# A helical minibinder against 7,8-dihydroneopterin aldolase

Target, 7,8-dihydroneopterin aldolase from a Bacteroidales bacterium (possibly one domain of it): MKSKIILSGMEFYAFHGCYNEEKEIGTRFKVDVVLRGDFEKAAKRDDLSQTVNYQSVYNDIKQIMSKSANIIESVAYQIIKTLKDKYPLVEKVEVTVYKLNPSLGGKTAWVAVELKS

Starting minibinder, 92 residues: GELLSEEEIFRRVKASLYGHYLIKRNNLREFRRRTGEDVDMDIVKRHFRKAARLVIRRLAREHARPGDVERISRRLARRMESILERYFRGLR

Structure prediction before any mutation:
């Protein structure tokens, strides 16, 4: 059975960016993650060892977001790599990193990067 | 860029940092409102001090004589200290 675990709308204040002083001001970010795998055994058996601890996943993402990066593509990539390396039950990871209220010269709600593995 | 006096450069530094301060304050308030969490103020201050150094250096390079850039940058950083402390009180 194909299944997924979804962590949606995780919000962070972080210092990602490539402009000198803008990067240091920081802004709000949002992260959505989808973890794809087969979690049917966990569901049928009520067995924590057959699934992914989503509190642990959140903590991993929080740590990645706390380390300043120049571009959000790198942030999304690091999230994918960390989650695939750490959680063997996860077959694929989809990540969207949103920079909220970006300084693009006009009113834009967010800019985002989506990576899939 | 246009050659400016140290005082004119300082006015531009203050205006730029005040704009950045307002943006940071609004984003921090919105983050707290939405999440119930505060960002570590030591982290906030460290990053904003770095922003101040970057703004000062950029405007001094753009508007001071090349031989004066370092001296003016150091003087403006000292003058900004009390202003930054006032901004930090406004972020709490």
């Amino acid at each position: 059975m194909k299944s997924k675990i979804i962590l949606s709308g995780m919000e962070f204040y972080a210092f990602h960016g490539c402009y000198n002083e803008e990067k240091e001001i920081g802004t709000r970010f949002k992260v959505d993650v989808v973890l794809r795998g087969d979690f049917e055994k966990a569901a049928k058996r009520d067995d924590l060892s057959q699934t992914v601890n989503y509190q642990s996943v959140y903590n991993d993402i929080k740590q990645i977001m706390s380390k300043s990066a120049n571009i959000i593509e790198s942030v999304a990539y690091q999230i994918i790599k960390t989650l695939k390396d750490k959680y063997p039950l996860v077959e694929k990871v989809e990540v969207t990193v949103y920079k909220l209220n970006p300084s693009l010269g006009g009113k834009t709600a967010w800019v985002a990067v989506e990576l899939k593995s | 860029g246009e050659l400016l006096s140290e005082e004119e450069i300082f006015r531009r530094v203050k205006a730029s940092l005040y704009g950045h301060y307002l943006i940071k304050r609004n984003n921090l308030r919105e983050f707290r409102r939405r999440t119930g969490e505060d960002v570590d103020m030591d982290i906030v201050k460290r990053h904003f001090r770095k922003a101040a150094r970057l703004v000062i250096r950029r405007l001094a390079r753009e508007h001071a004589r090349p031989g004066d850039v370092e001296r003016i940058s150091r003087r403006l950083a000292r003058r900004m200290e009390s202003i930054l402390e006032r901004y930090f009180r406004g972020l709490r």

The site combined exposed hydrophobic side chains with charged neighbours. Target Tyr13 projected from a strand and Phe15 from the following loop, while Glu11, Phe12, Thr27 and Arg28 completed the strand surface. A target helix presented Ile25 beside the acidic Glu21, Glu22 and Glu24. The binder met this site with its first two helices and the loop between them.

All structures and outcomes were computed rather than measured, with changes in binding judged by how a structure prediction model scored each interface. Each candidate was made from the current lead, initially the starting design, and compared with it. Mutations always refer to the binder.

## 1. Phe31Val

Phe31Val, in helix 1, ranked far worse than the starting design. The binder's phenyl ring had rested against target Phe12, Tyr13 and Arg28, and with valine the binder could not be placed reliably. The short, branched side chain probably could not cover this broad strand surface.

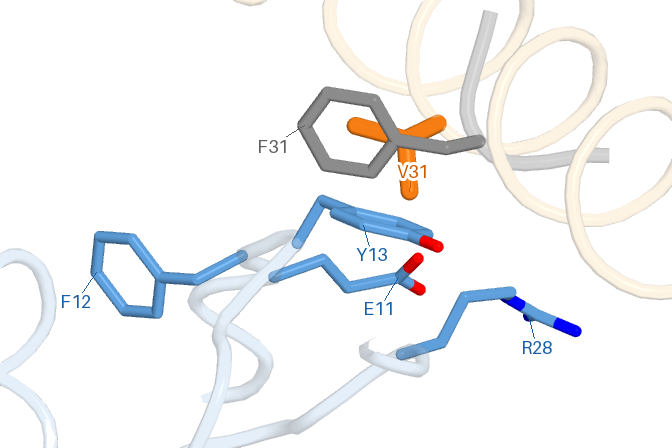
Phe31Val, with the old side chain in gray, the new one in orange, and target Glu11, Phe12, Tyr13 and Arg28 in blue. Throughout, dashed lines are the polar contacts of just the one model drawn; some don't hold up in repeat predictions, and the text doesn't count them.

## 2. Asn27Ile

With Asn27Ile, in helix 1, predicted binding was reduced. Asparagine had lain against target Tyr13 and hydrogen-bonded to Thr27. Isoleucine touched both but could not supply the bond. Binder Lys24 gained a hydrogen bond to target Tyr13, while packing was lost between binder Arg34 and target Glu11, and between binder Ile43 and target Phe15. The amide may have helped to align the binder.

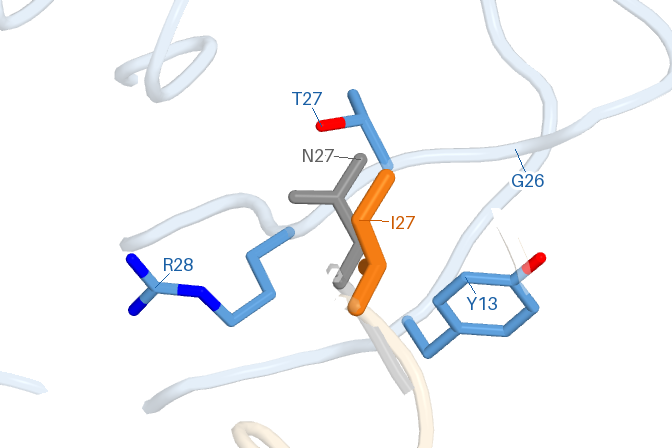
Asn27Ile beside target Tyr13, Gly26, Thr27 and Arg28.

## 3. Leu54Glu

Leu54Glu, in helix 2, sharply decreased predicted affinity. Leucine had contacted target Asn20 and Glu21. Glutamate kept the Asn20 contact but brought its negative charge close to target Glu24. Repulsion at this acidic patch, together with the lost packing, was the likely cost.

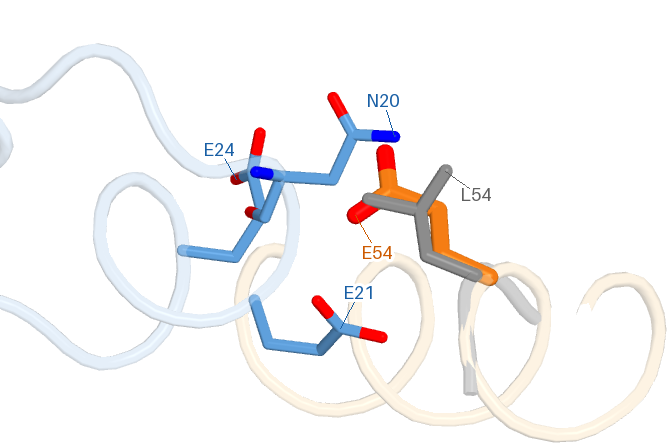
Leu54Glu with target Asn20, Glu21 and Glu24.

## 4. Lys24Asp/Val39Tyr

The candidate Lys24Asp/Val39Tyr was far inferior by the score. Binder Lys24, in helix 1, had leaned on target Ile25 and hydrogen-bonded to its backbone, and Val39, in the binder's loop, had met target Tyr13. No dependable arrangement of the new complex emerged. Either a carboxylate near the acidic helix or a bulky ring beside Tyr13 could have been responsible.

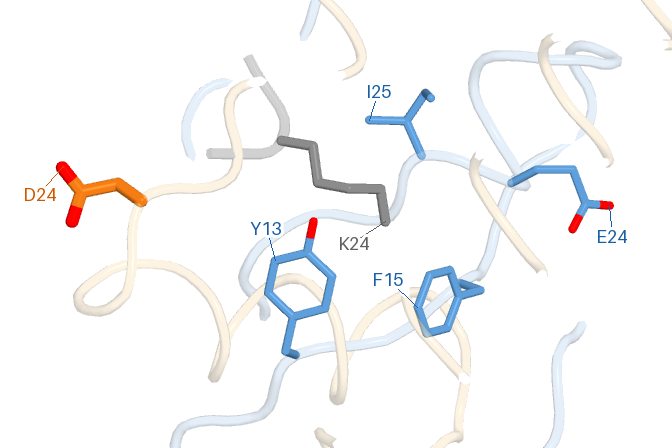
Lys24Asp, laid onto the earlier design's pose, with target Tyr13, Phe15, Glu24 and Ile25.

## 5. Phe31Leu

The modelled interface deteriorated greatly with Phe31Leu. Leucine still reached target Phe12 and Tyr13 but exchanged Arg28 for Glu11. New contacts from binder Asn27, Thr35 and Ala51, to target Arg28, Glu11 and Ile25 respectively, did not compensate. Taken with the valine result, this suggested that the position needed the size and flat face of an aromatic ring as well as hydrophobicity.

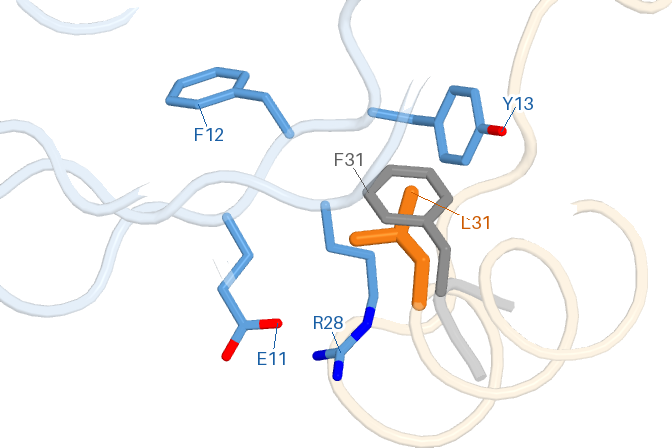
Phe31Leu with target Glu11, Phe12, Tyr13 and Arg28.

## 6. Ile43Ala

Ile43Ala, in helix 2, ranked far worse. Isoleucine had packed against target Phe15, whereas alanine made no lasting contact with the target. Binder Val39 also parted from target Tyr13. Trimming one side chain thus appeared to loosen the hydrophobic cover over both aromatic rings.

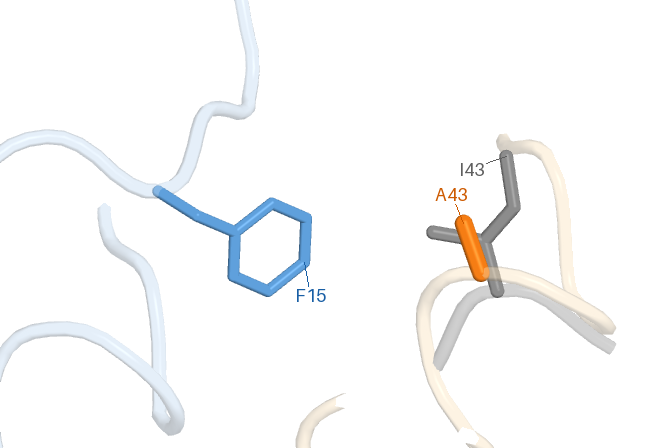
Ile43Ala beside target Phe15.

## 7. Asn27Ser/Leu28Tyr

Predicted binding was greatly reduced by Asn27Ser/Leu28Tyr, in helix 1. Both original residues had rested on target Tyr13. Serine lost the hydrogen bond to target Thr27 and only grazed Tyr13, Thr27 and Arg28, while the new tyrosine scarcely met Tyr13. Binder Thr35 gained a contact with target Glu11. Poorer packing around Tyr13 was a plausible cause, though the share of each mutation was unknown.

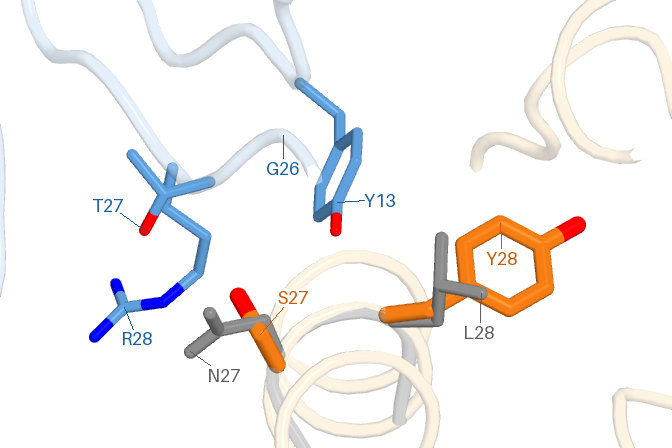
Asn27Ser/Leu28Tyr with target Tyr13, Gly26, Thr27 and Arg28.

## 8. Lys24Val/His47Arg

Lys24Val/His47Arg was superior by the score and replaced the starting design as the current lead. Valine gave up lysine's hydrogen bond to the backbone of target Ile25 but stayed packed against that residue. In helix 2, arginine preserved histidine's contacts with target Phe15 and Glu24 and turned the hydrogen bond to Glu24 into a salt bridge. The ion pair, a more hydrophobic partner for Ile25, or both may have supplied the gain.

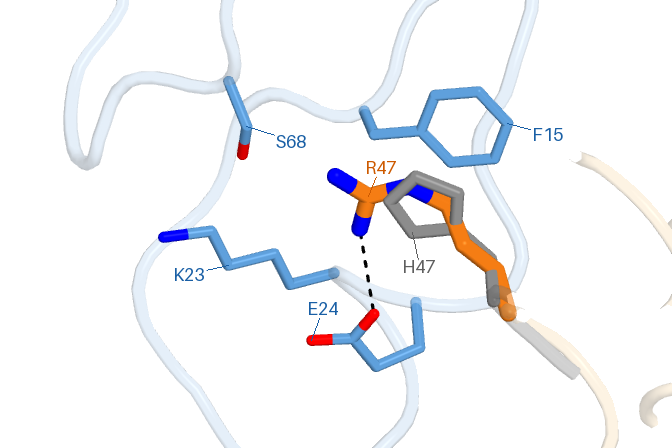
His47Arg with target Phe15, Lys23, Glu24 and Ser68.

## 9. Leu28Phe/Arg47Lys

Leu28Phe/Arg47Lys ranked far worse than the new lead. Lysine reproduced arginine's packing against target Phe15 and Glu24, as well as the salt bridge. Phenylalanine, however, only brushed target Tyr13, where leucine had sat closely. The contacts therefore pointed toward binder position 28, although a cost from losing the guanidinium group could not be excluded.

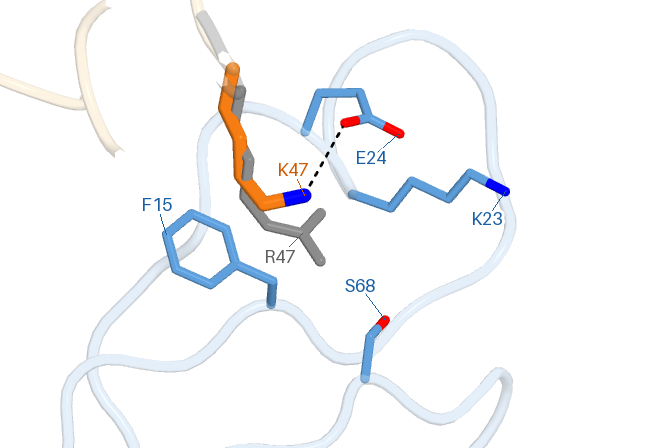
Arg47Lys with target Phe15, Lys23, Glu24 and Ser68.

## 10. Val24Met

Predicted affinity increased with Val24Met, and this candidate, retaining Arg47, became the current lead. Valine and methionine both contacted target Ile25, so no new partner explained the gain. The longer, more flexible methionine may have fitted more closely around the branched isoleucine.

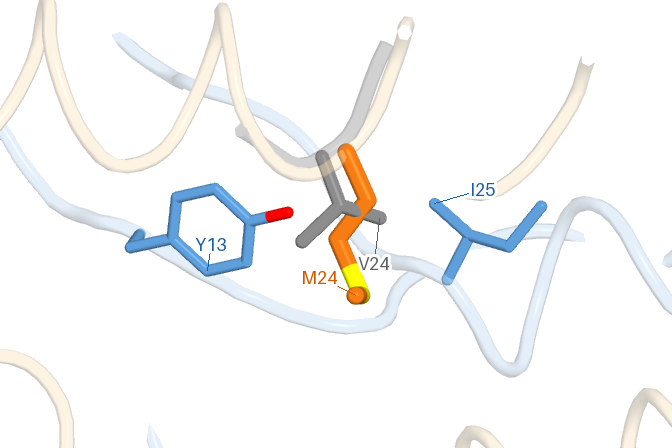
Val24Met beside target Tyr13 and Ile25.

## 11. Ala77Arg

Ala77Arg, in helix 3, left predicted binding essentially unchanged and was not carried forward. Neither side chain engaged the target consistently, which probably explained the tolerance for added bulk and charge. A contact appeared between binder Ile23 and target Ile25 without evident benefit.

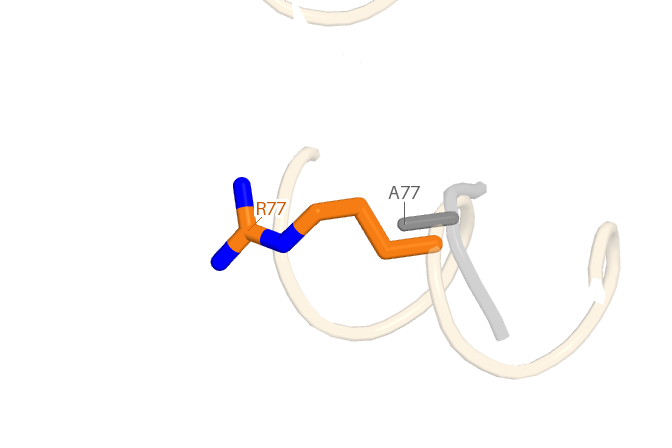
Ala77Arg, with no target residue near enough to be drawn.

## 12. His20Tyr

His20Tyr, in helix 1, ranked about level with the current lead, which was kept. Tyrosine maintained histidine's contacts with target Glu21 and Ile25 and extended to Glu22. Binder Ile23 and Thr35 picked up target Ile25 and Glu11 respectively, while binder Ala51 lost target Glu21. Either ring seemed adequate here, and the wider footprint brought no clear advantage.

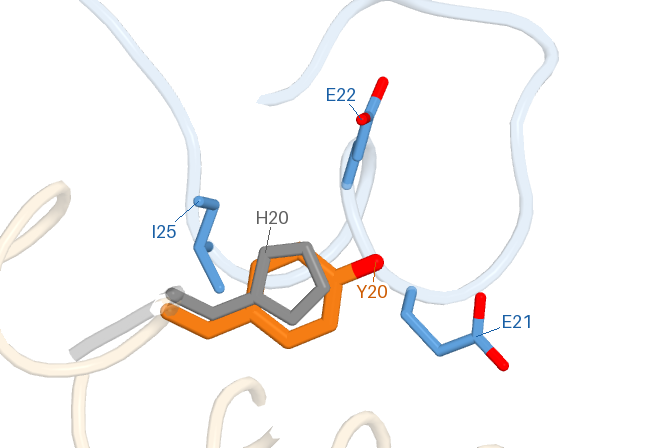
His20Tyr with target Glu21, Glu22 and Ile25.

## 13. Arg47Tyr

The modelled interface deteriorated with Arg47Tyr. Tyrosine still lay against target Phe15 and Glu24 but, being neutral, formed no salt bridge. Added packing of binder Ile23 on target Ile25, and of binder Phe31 on target Glu11, did not make up the difference. This single mutation supported the inference that a positive charge facing Glu24 was useful.

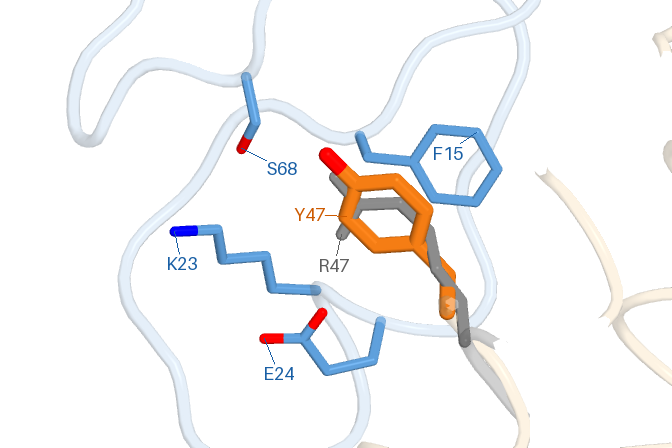
Arg47Tyr with target Phe15, Lys23, Glu24 and Ser68.

## 14. Ala51Lys

Ala51Lys, in helix 2, was inferior by the score. Lysine kept alanine's contact with target Glu21, hydrogen-bonded to its backbone and reached Ile25. Binder Ile23 and Thr35 also gained contacts, but binder Val55 separated from target Glu21. The mostly added contacts did not readily explain the result. Perhaps the long side chain disturbed a close fit without gaining a salt bridge in return.

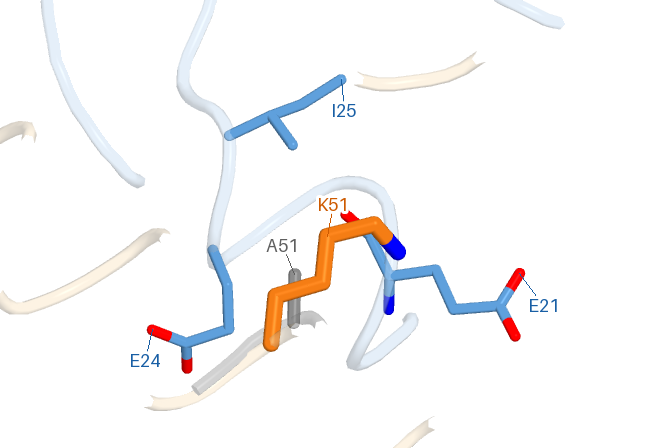
Ala51Lys with target Glu21, Glu24 and Ile25.

## 15. Leu28Trp/Arg47Gln

With Leu28Trp/Arg47Gln, predicted affinity decreased steeply. Unlike leucine, tryptophan made only glancing contact with target Tyr13. Glutamine stayed against target Phe15 but replaced the salt bridge with hydrogen bonds to the side chain and backbone of Glu24. Binder Leu54 lost target Asn20, while binder Ile23 gained target Ile25. Both the poorly seated ring and the missing charge may have contributed.

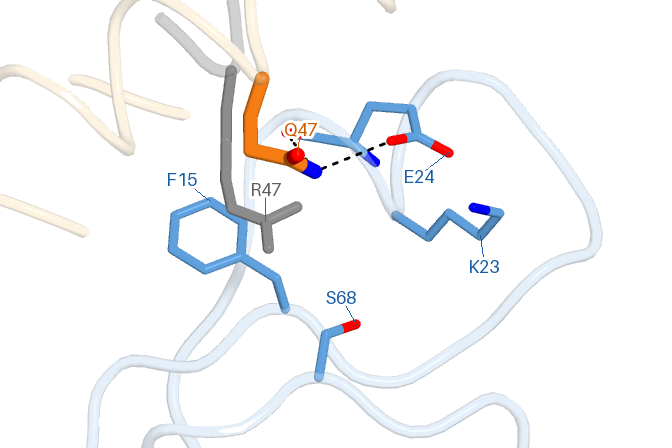
Arg47Gln with target Phe15, Lys23, Glu24 and Ser68.

## 16. Arg34Ala/Arg58Glu

Arg34Ala/Arg58Glu ranked worse. Binder Arg34, in helix 1, had formed a salt bridge with target Glu11, despite lying near the positive target Arg28, and alanine hardly reached Glu11. In helix 2, glutamate replaced the salt bridge from binder Arg58 to target Glu21 with a meeting of like charges. Weaker charge complementarity was the probable cause, but the two mutations were not tested separately.

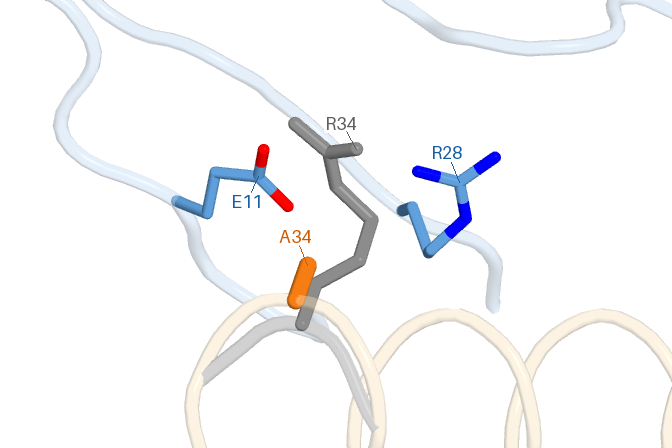
Arg34Ala beside target Glu11 and Arg28.

## 17. Leu28Val/Leu54Arg

Leu28Val/Leu54Arg was far inferior by the score. Valine still contacted target Tyr13. Arginine formed a salt bridge with target Glu24 but gave up leucine's packing against Asn20 and Glu21. Binder Asn27 gained a hydrogen bond to the backbone of target Gly26 and packing against Thr27, and target Ile25 exchanged binder His20 for Ile23. The new ion pair apparently could not offset the loss of one or both leucines.

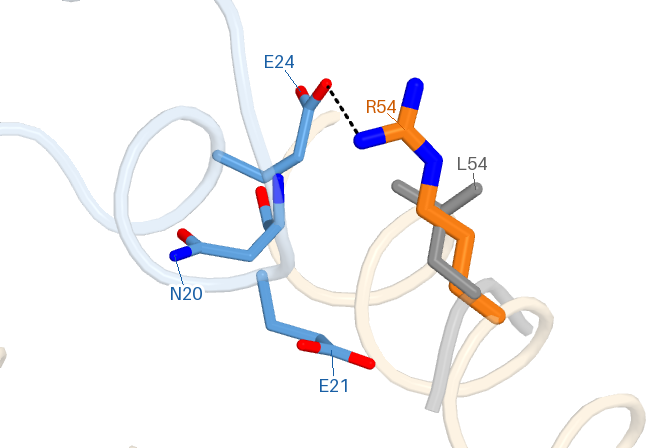
Leu54Arg with target Asn20, Glu21 and Glu24.

## The resulting design

The best design overall was candidate 10, which differed from the start by Lys24Met/His47Arg. It ranked far better than the starting design, and its interface was predicted with confidence.

Final sequence: GELLSEEEIFRRVKASLYGHYLIMRNNLREFRRRTGEDVDMDIVKRRFRKAARLVIRRLAREHARPGDVERISRRLARRMESILERYFRGLR

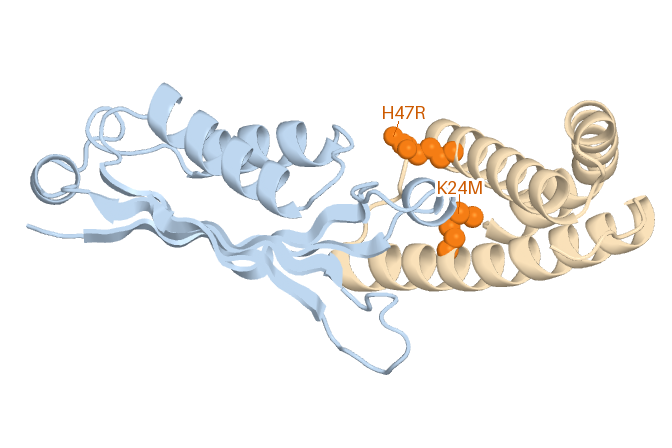
The whole final complex, with the target in pale blue, the binder in pale orange, and binder Met24 and Arg47 as orange spheres.

## What this target wants from a binder

The predictions favored close hydrophobic packing over the target's aromatic residues. The clearest preferences were an aromatic ring at binder position 31, against target Phe12, Tyr13 and Arg28, and a substantial aliphatic side chain at 43, against target Phe15. Leucine appeared to suit position 28, although every replacement came with a second mutation. At 24, methionine was preferred to valine as a partner for target Ile25.

Around this core, the predictions favored well-placed polar groups: asparagine at binder position 27 for target Thr27, and arginine at 47 for target Glu24. Keeping binder Arg34 and Arg58 opposite target Glu11 and Glu21 was also favored, on the evidence of their joint replacement. Binder position 20 accepted histidine or tyrosine, and position 77, away from the site, tolerated arginine.

The changes to avoid, by these predictions, were smaller side chains at 31 or 43, negative charge facing the target's acidic helix, and probably aromatic bulk at 28. Positive charge near that helix was not enough in itself: alanine ranked above lysine at 51, and leucine remained the best-supported choice at 54.